Designing a nanobody against a DUF2147 domain protein: reading the interface round by round

An aspartate sits in a loop at the edge of this site, its negative charge exposed beside a sheet of strands lined with greasy side chains. A binder here has to deal with both characters at once. The target is a DUF2147 domain-containing protein from Candidatus Opimibacter skivensis, and the sequence shown may be one domain of it.

Target sequence: MKTLLSTLIFFLMGLTSIYPQDYSLVGTWQGTKDGETGKFIFDKKGYAIMDQGGEKIGGKKYIAQGMTLKVIYDVNPTTDPKTIDFIIKKVDDDTEITRMVGIYKFVNEKTLILNLNTLDKVRPRKFDPHGEDQIVLSKIR

That aspartate is the target's D34. Two more acids, E132 and D133, lie in another loop, close to L119. The greasy part is built from strand residues including M50, I57, V71, F86, I88 and M100. The binder is a nanobody, numbered sequentially along the chain shown rather than by an antibody scheme.

Starting design: EVQLVESGGGLVQTGDSLRLSCAASGSTGNFSLMAWFRQAPGKQRELVARVSLSKKTKYADFAKVRFTISRDTAKQTVYLQMSSLRPEDTAVYYCAVTLQFLVYWGQGTQVTVSS

In the starting design, F101 in CDR3 sits among the target's greasy strand residues, while R50 and K56 in CDR2 pair with D133 and D34. Structures and binding outcomes alike are computed here, not measured, and they may be wrong. Each round is compared with the working design, the best so far.

Round one. What is the expected affinity change for the variant with F to Y at position 101 and V to P at position 103, both in CDR3?

Result: None to speak of, by prediction; the working design stays as it was. Y101 keeps M50, I57 and M100 but no longer touches V71 or I88. P103 swaps V103's contact with L119 for one with T98. A35 and R50 also lose L119. Tyrosine is still a large aromatic, which may be why the change costs so little.

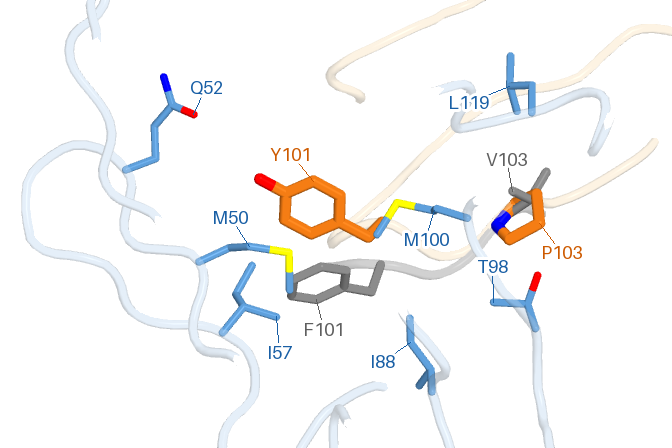
F to Y at position 101 and V to P at position 103, old side chains gray and new ones orange, with the target's M50, I57, I88 and L119 among the residues in blue. In every panel, a dashed line is a polar contact in that particular model; the discussion ignores those that don't recur across predictions.

Round two. I'm planning to introduce T to L at position 98 and V to I at position 103, again in CDR3. What happens to binding?

Result: Binding is predicted to increase, and both substitutions are carried forward. T98 touched only L119; L98 reaches M100 and T118 instead. I103 keeps L119 and adds a hydrogen bond from its own backbone to Q65. A35 loses L119. Leucine's larger greasy side chain probably suits M100 better than threonine's, though the two substitutions are not separated.

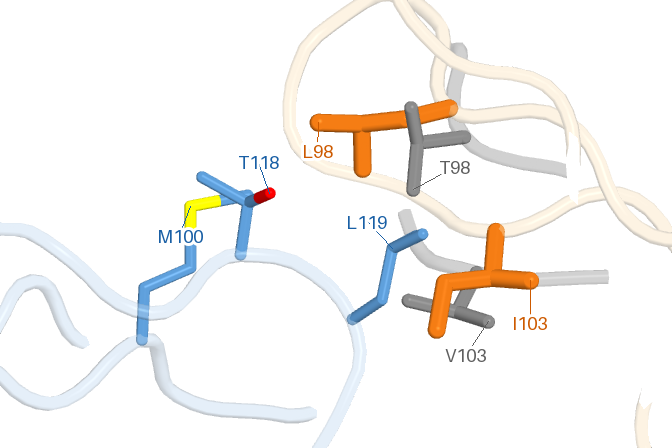
T to L at position 98 and V to I at position 103, with the target's M100, T118 and L119.

Round three. How does R to L at position 50, in CDR2, combined with F to Y at position 101 look for binding?

Result: Poor; binding is predicted to weaken, and the working design stands. L50 still touches L119 but gives up R50's salt bridge with D133. The side chain of Y101 gains a hydrogen bond to the backbone of M50 and keeps its other neighbors I57, V71, I88 and M100. L98 loses M100, and Q100 loses A64. Losing a positive charge opposite an acid is a plausible part of the cost.

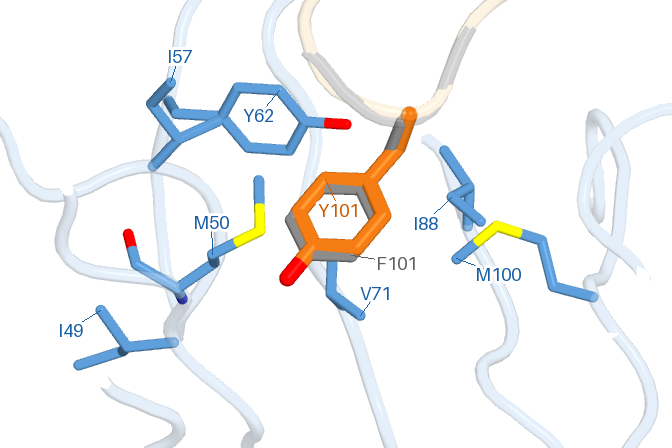
F to Y at position 101, with the target's M50, I57, V71, I88 and M100.

Round four. I only have budget for variants that improve binding. Does L to K at position 102 with I to L at position 103 qualify?

Result: It doesn't; predicted binding falls by a large margin, and neither substitution is kept. In the working design, L102 in CDR3 lies against A64, Q65 and L69, and I103 holds Q65 and L119. The model cannot place the variant reliably, so its new contacts are unknown. A charged lysine beside A64 and L69 is a likely problem, but I to L at position 103 may contribute.

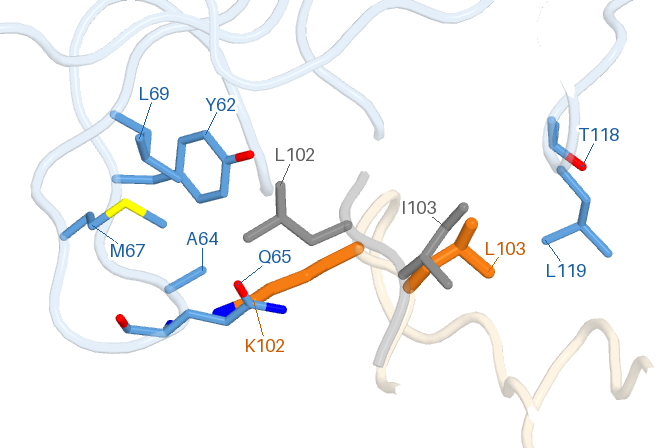
L to K at position 102 and I to L at position 103, laid onto the earlier design's pose, with the target's A64, Q65, L69 and L119.

Round five. Predict the consequence of F to D at position 101 and L to M at position 102 for target engagement.

Result: Probably much weaker engagement; the working design is unchanged. F101 is surrounded by M50, I57, V71, I88 and M100, and the variant again has no pose the model trusts. Aspartate is small and negatively charged, a poor replacement for an aromatic ring among greasy residues. Methionine at 102 is not tested apart from it, so its own effect stays open.

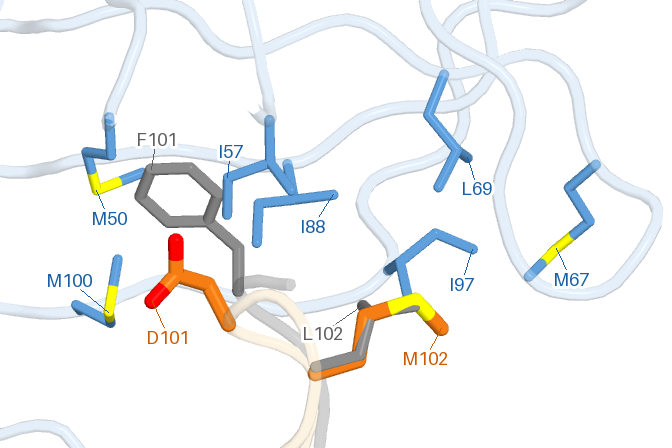
F to D at position 101 and L to M at position 102, with the target's M50, I57, L69, I88 and M100.

Round six. What is the expected affinity change for the variant with A to Y at position 35, in CDR1, and L to K at position 102?

Result: A large predicted decrease, so nothing is carried forward. A35 makes only slight contact with L119, whereas L102 touches A64, Q65 and L69. No dependable placement exists for either new side chain. Lysine's charge at 102 is again a reasonable suspect, as it was beside a different partner in round four, but the bulk of Y35 cannot be ruled out.

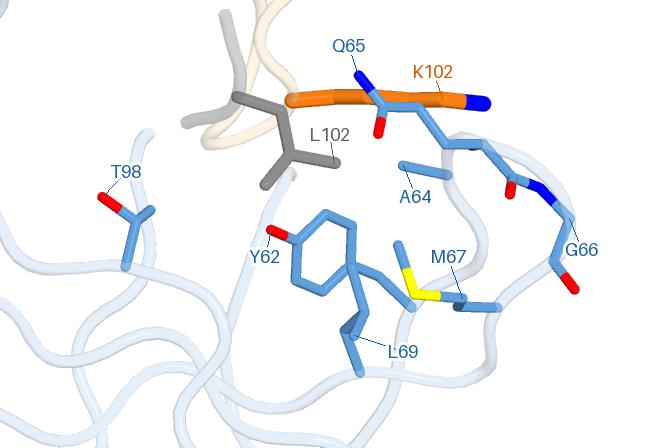
L to K at position 102, laid onto the earlier design's pose, with the target's A64, Q65, M67 and L69.

Round seven. I'm planning to introduce S to K at position 52, in CDR2, and F to W at position 101. What happens to binding?

Result: Binding is predicted to increase, and both substitutions join the working design. S52 had no steady contact with the target; K52 forms salt bridges with D34 and E132, and its side chain also hydrogen-bonds to the backbone of E132. W101 keeps all of F101's neighbors, adds Y62 and F86, and hydrogen-bonds through its side chain to the backbone of I57. Positive charge near the acids and a larger aromatic in the greasy pocket both fit the gain, in unknown shares.

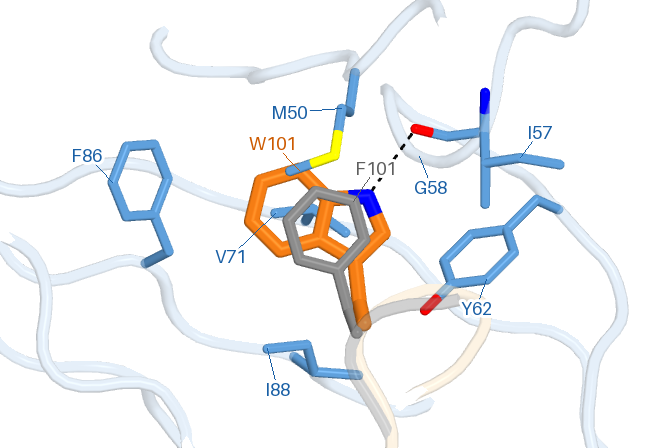
F to W at position 101, with the target's M50, I57, Y62, V71, F86 and I88.

Round eight. How does K to D at position 58, in CDR2, with L to G at position 102 look for binding?

Result: Poor; binding is predicted to deteriorate badly, and the working design stays. K58 had a salt bridge with D133, and D58 has no steady contact. G102 drops A64, Q65 and L69, keeping only a marginal touch on M100. K56 loses its salt bridge with D34, while small gains appear at K52, L53 and Q100. A negative charge near target acids and a missing side chain at 102 both look costly.

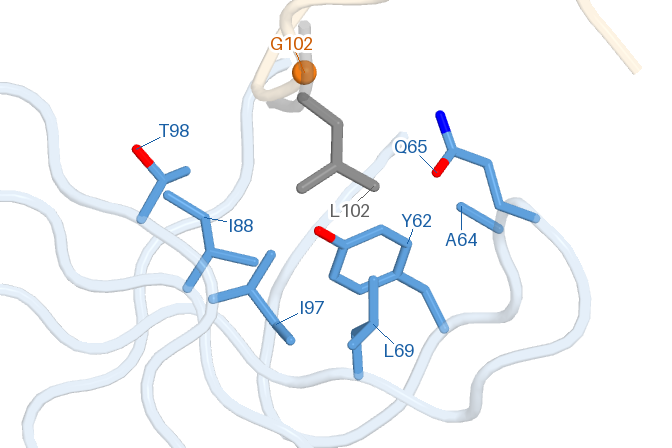
L to G at position 102, with the target's A64, Q65, L69 and I88.

Round nine. I only have budget for variants that improve binding. Does L to F at position 33, in CDR1, with Y to F at position 104, in CDR3, qualify?

Result: It doesn't; binding is predicted to go down, and the working design is kept. F33 holds L119 and adds T118, while F104 still rests on Q65. R50 even gains a salt bridge with E132, and the backbone of V2 a hydrogen bond to Q65. Against that, S54 loses D34, L98 loses T118 and L102 loses A64. The contacts do not clearly explain the drop.

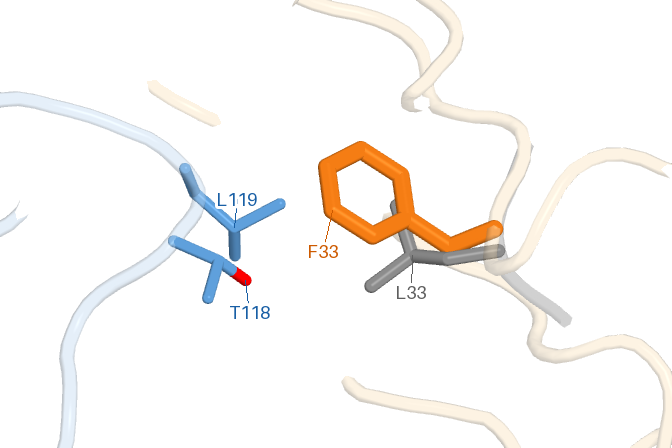
L to F at position 33, with the target's T118 and L119.

Round ten. Predict the consequence of L to K at position 98 and Y to H at position 104 for target engagement.

Result: Probably much weaker engagement; neither substitution is adopted. K98 keeps T118 and gains a side-chain hydrogen bond to its backbone, but loses M100. H104 trades Y104's packing on Q65 for a hydrogen bond. L102 loses A64, and I103 its backbone hydrogen bond to Q65. Lysine's charge is a poor match for greasy M100, which may outweigh the new polar contacts.

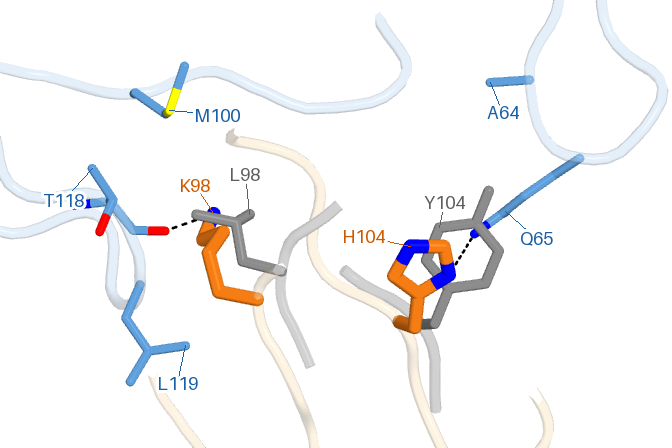
L to K at position 98 and Y to H at position 104, with the target's Q65, M100 and T118.

Round eleven. What is the expected affinity change for the variant with L to S at position 98 and Y to A at position 104?

Result: A large predicted decrease, leaving the working design in place. S98 loses M100 and only grazes T118, and A104 has no steady contact where Y104 lay on Q65. The binder also adopts a different pose, so single contacts explain less than usual. Both new side chains are much smaller, and the lost surface probably matters.

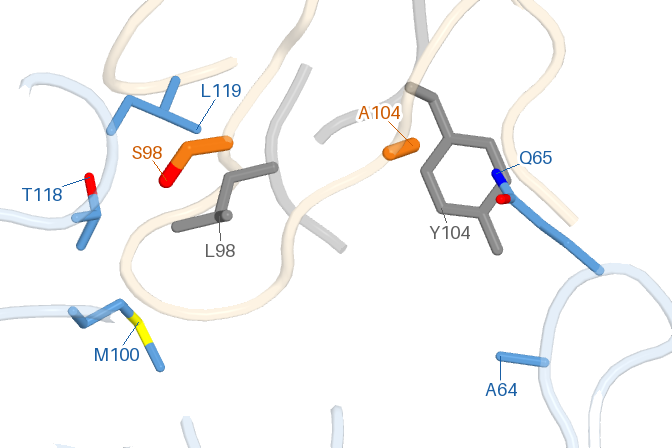
L to S at position 98 and Y to A at position 104, with the target's Q65, M100 and T118.

Round twelve. I'm planning to introduce K to Y at position 56, in CDR2, and W to Y at position 101. What happens to binding?

Result: Binding is predicted to decrease sharply, and both substitutions are dropped. Y56 still touches E132 but cannot form K56's salt bridges with D34 and E132. Y101 loses Y62 and F86, and its side chain hydrogen-bonds to the backbone of M50 instead of I57. K52 gains packing on E132; L98 loses M100. A lost charge and a smaller aromatic may each contribute.

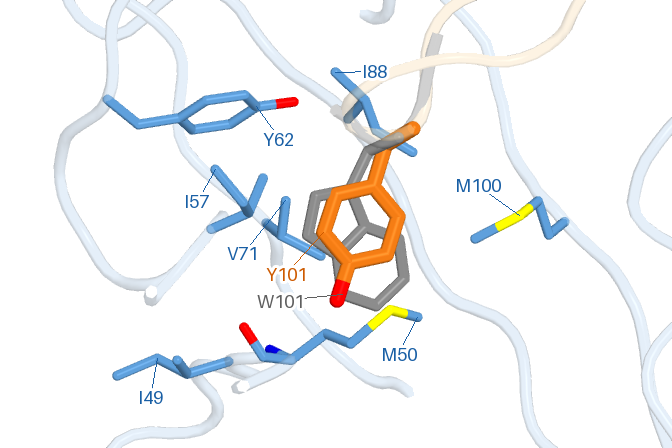
W to Y at position 101, with the target's M50, I57, Y62, V71 and I88.

Round thirteen. How does S to N at position 54, in CDR2, with L to I at position 102 look for binding?

Result: Poor; binding is predicted to weaken, and the working design is unchanged. N54 keeps D34 and adds a hydrogen bond to it. I102 holds Q65 and L69 but lets go of A64, which Q100 also loses, and the backbone of I103 no longer hydrogen-bonds to Q65. Isoleucine is as greasy as leucine, so polarity is not the explanation at 102; the lost contacts are a tentative one.

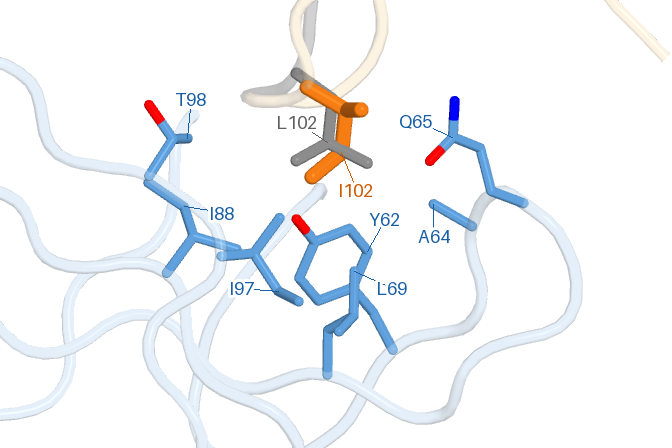
L to I at position 102, with the target's A64, Q65, L69 and I88.

Round fourteen. I only have budget for variants that improve binding. Does K to R at position 52 with L to Y at position 102 qualify?

Result: It doesn't; predicted binding goes down by a large margin, and neither change is kept. R52 retains the side-chain hydrogen bond to the backbone of E132 but pairs with D133 instead of D34 and E132. Y102 leaves A64, Q65 and L69 for M67 and I97. W101 gains F40 but loses Y62, and L98 loses M100. Since arginine keeps the positive charge, the bulkier, more polar Y102 is the likelier culprit, though this is unproven.

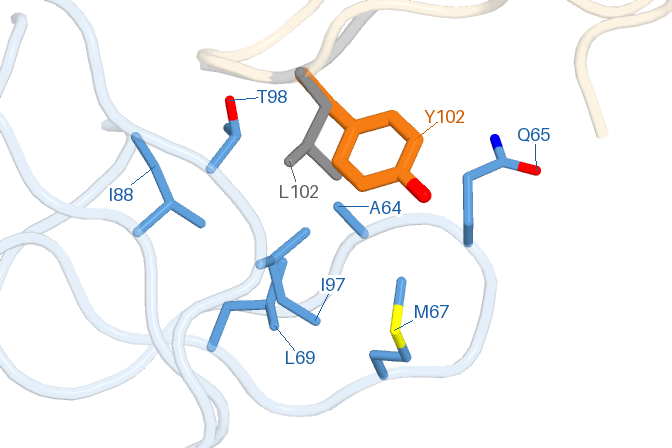
L to Y at position 102, with the target's A64, Q65, M67, L69 and I97.

Round fifteen. Predict the consequence of Q to D at position 100 and I to W at position 103, both in CDR3, for target engagement.

Result: Probably stronger engagement; both substitutions enter the working design. D100 keeps I57 and its backbone hydrogen bond to Y62, losing only A64. W103 keeps L119 and its backbone hydrogen bond to Q65, and its side chain adds one to the backbone of T118. K58 gains L119, while L33 loses it and L102 loses A64. Tryptophan offers both a broad greasy surface and a polar group, which plausibly helps here.

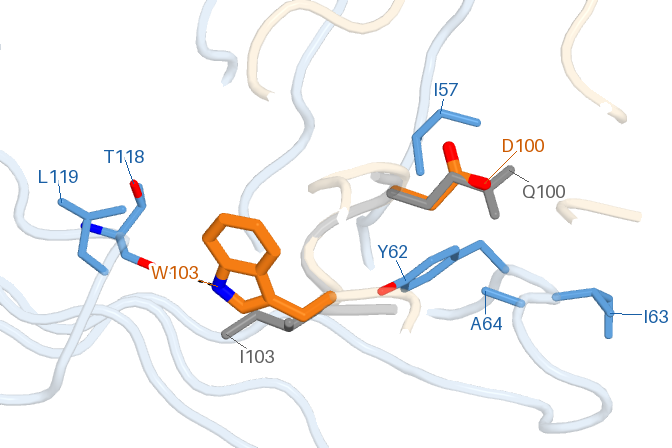
Q to D at position 100 and I to W at position 103, with the target's I57, Y62, A64, T118 and L119.

Round sixteen. What is the expected affinity change for the variant with G to K at position 29, in CDR1, and L to V at position 102?

Result: None to speak of, by prediction, and the working design stays as it was. G29 had no steady contact; K29 forms a salt bridge with the target's E55. V102 still rests on Q65, as L102 does. Valine remains greasy and of moderate size, which may be why it is tolerated. The extra salt bridge brings no visible benefit.

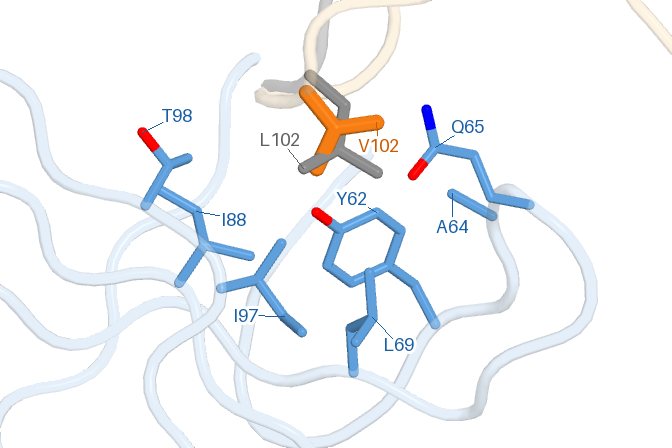
L to V at position 102, with the target's A64, Q65, L69 and I88.

Round seventeen. I'm planning to introduce S to K at position 54 and W to I at position 103. What happens to binding?

Result: Binding is predicted to decrease, so W103 and S54 remain. I103 keeps L119 and the backbone hydrogen bond to Q65 but loses the side-chain bond to T118's backbone. K54 still touches D34, with no salt bridge modelled. L33 and F37 gain L119 and L102 regains A64, while K56 loses packing on D34 and K58 loses L119. Isoleucine's smaller, wholly nonpolar side chain is a plausible cause.

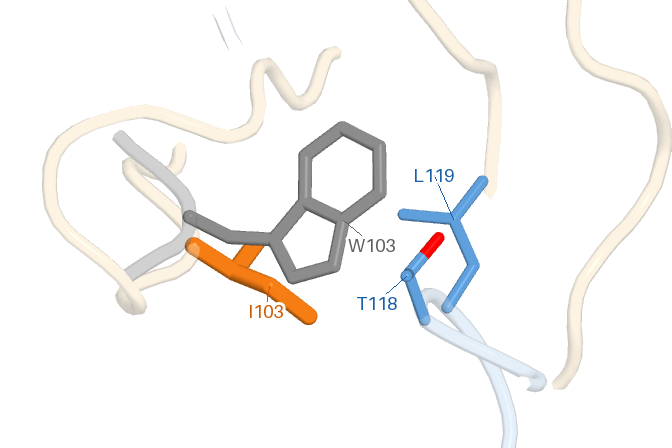
W to I at position 103, with the target's T118 and L119.

Round eighteen. How does G to K at position 29 with K to R at position 56 look for binding?

Result: Unremarkable, with binding predicted to be about unchanged; the working design stands. K29 again pairs with E55. R56 keeps the salt bridge with D34 but not K56's packing on it. Both lysine and arginine carry a positive charge, which probably explains the near-even result.

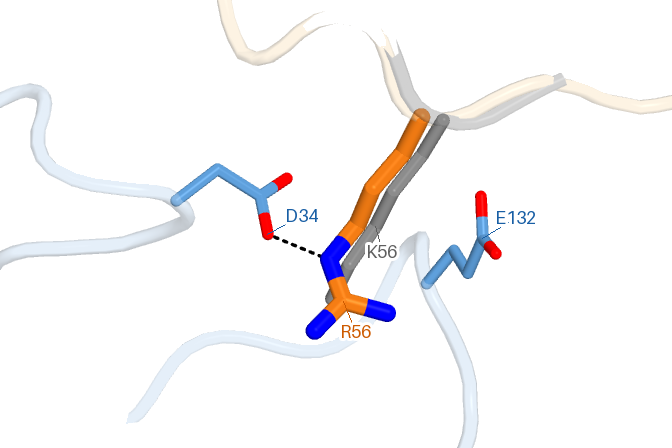
K to R at position 56, with the target's D34 and E132.

The overall best is therefore the working design from round fifteen. It differs from the start by S to K at 52, T to L at 98, Q to D at 100, F to W at 101 and V to W at 103, and its predicted binding is far better.

Final design: EVQLVESGGGLVQTGDSLRLSCAASGSTGNFSLMAWFRQAPGKQRELVARVKLSKKTKYADFAKVRFTISRDTAKQTVYLQMSSLRPEDTAVYYCAVLLDWLWYWGQGTQVTVSS

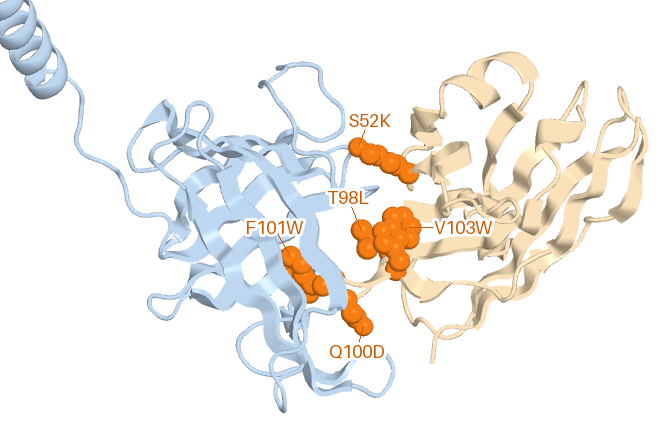
The whole final complex, target pale blue and binder pale orange, with the side chains that differ from the start as orange spheres.

What does this target want from a binder? The predictions favor a large aromatic at 101, set among M50, I57, V71, F86 and I88. Tryptophan is the best seen, tyrosine ranges from neutral to poor depending on its company, and aspartate is to be avoided. Next to it, 102 favors a greasy side chain of moderate size: leucine, or valine at no clear cost. Isoleucine came out worse alongside another change, and lysine, glycine and tyrosine all appeared in large losses.

At 98, leucine suits M100 and T118, while lysine and serine are best avoided. At 103, tryptophan looks best against L119 and T118, with isoleucine behind it. Y104 is worth keeping on Q65, since every round that replaced it did worse.

Facing D34, E132 and D133, the predictions favor positive charge in CDR2: lysine at 52, lysine or arginine at 56, and probably the original R50 and K58. S54 is best left alone, as both replacements came in losing pairs. Aspartate at 100 is acceptable in the best design, but its own contribution is unknown.

One caution covers all of this: every round changed two positions, so these lessons rest on patterns across rounds, not on isolated substitutions. Added contacts alone are also a weak guide, as K29's salt bridge with E55 shows.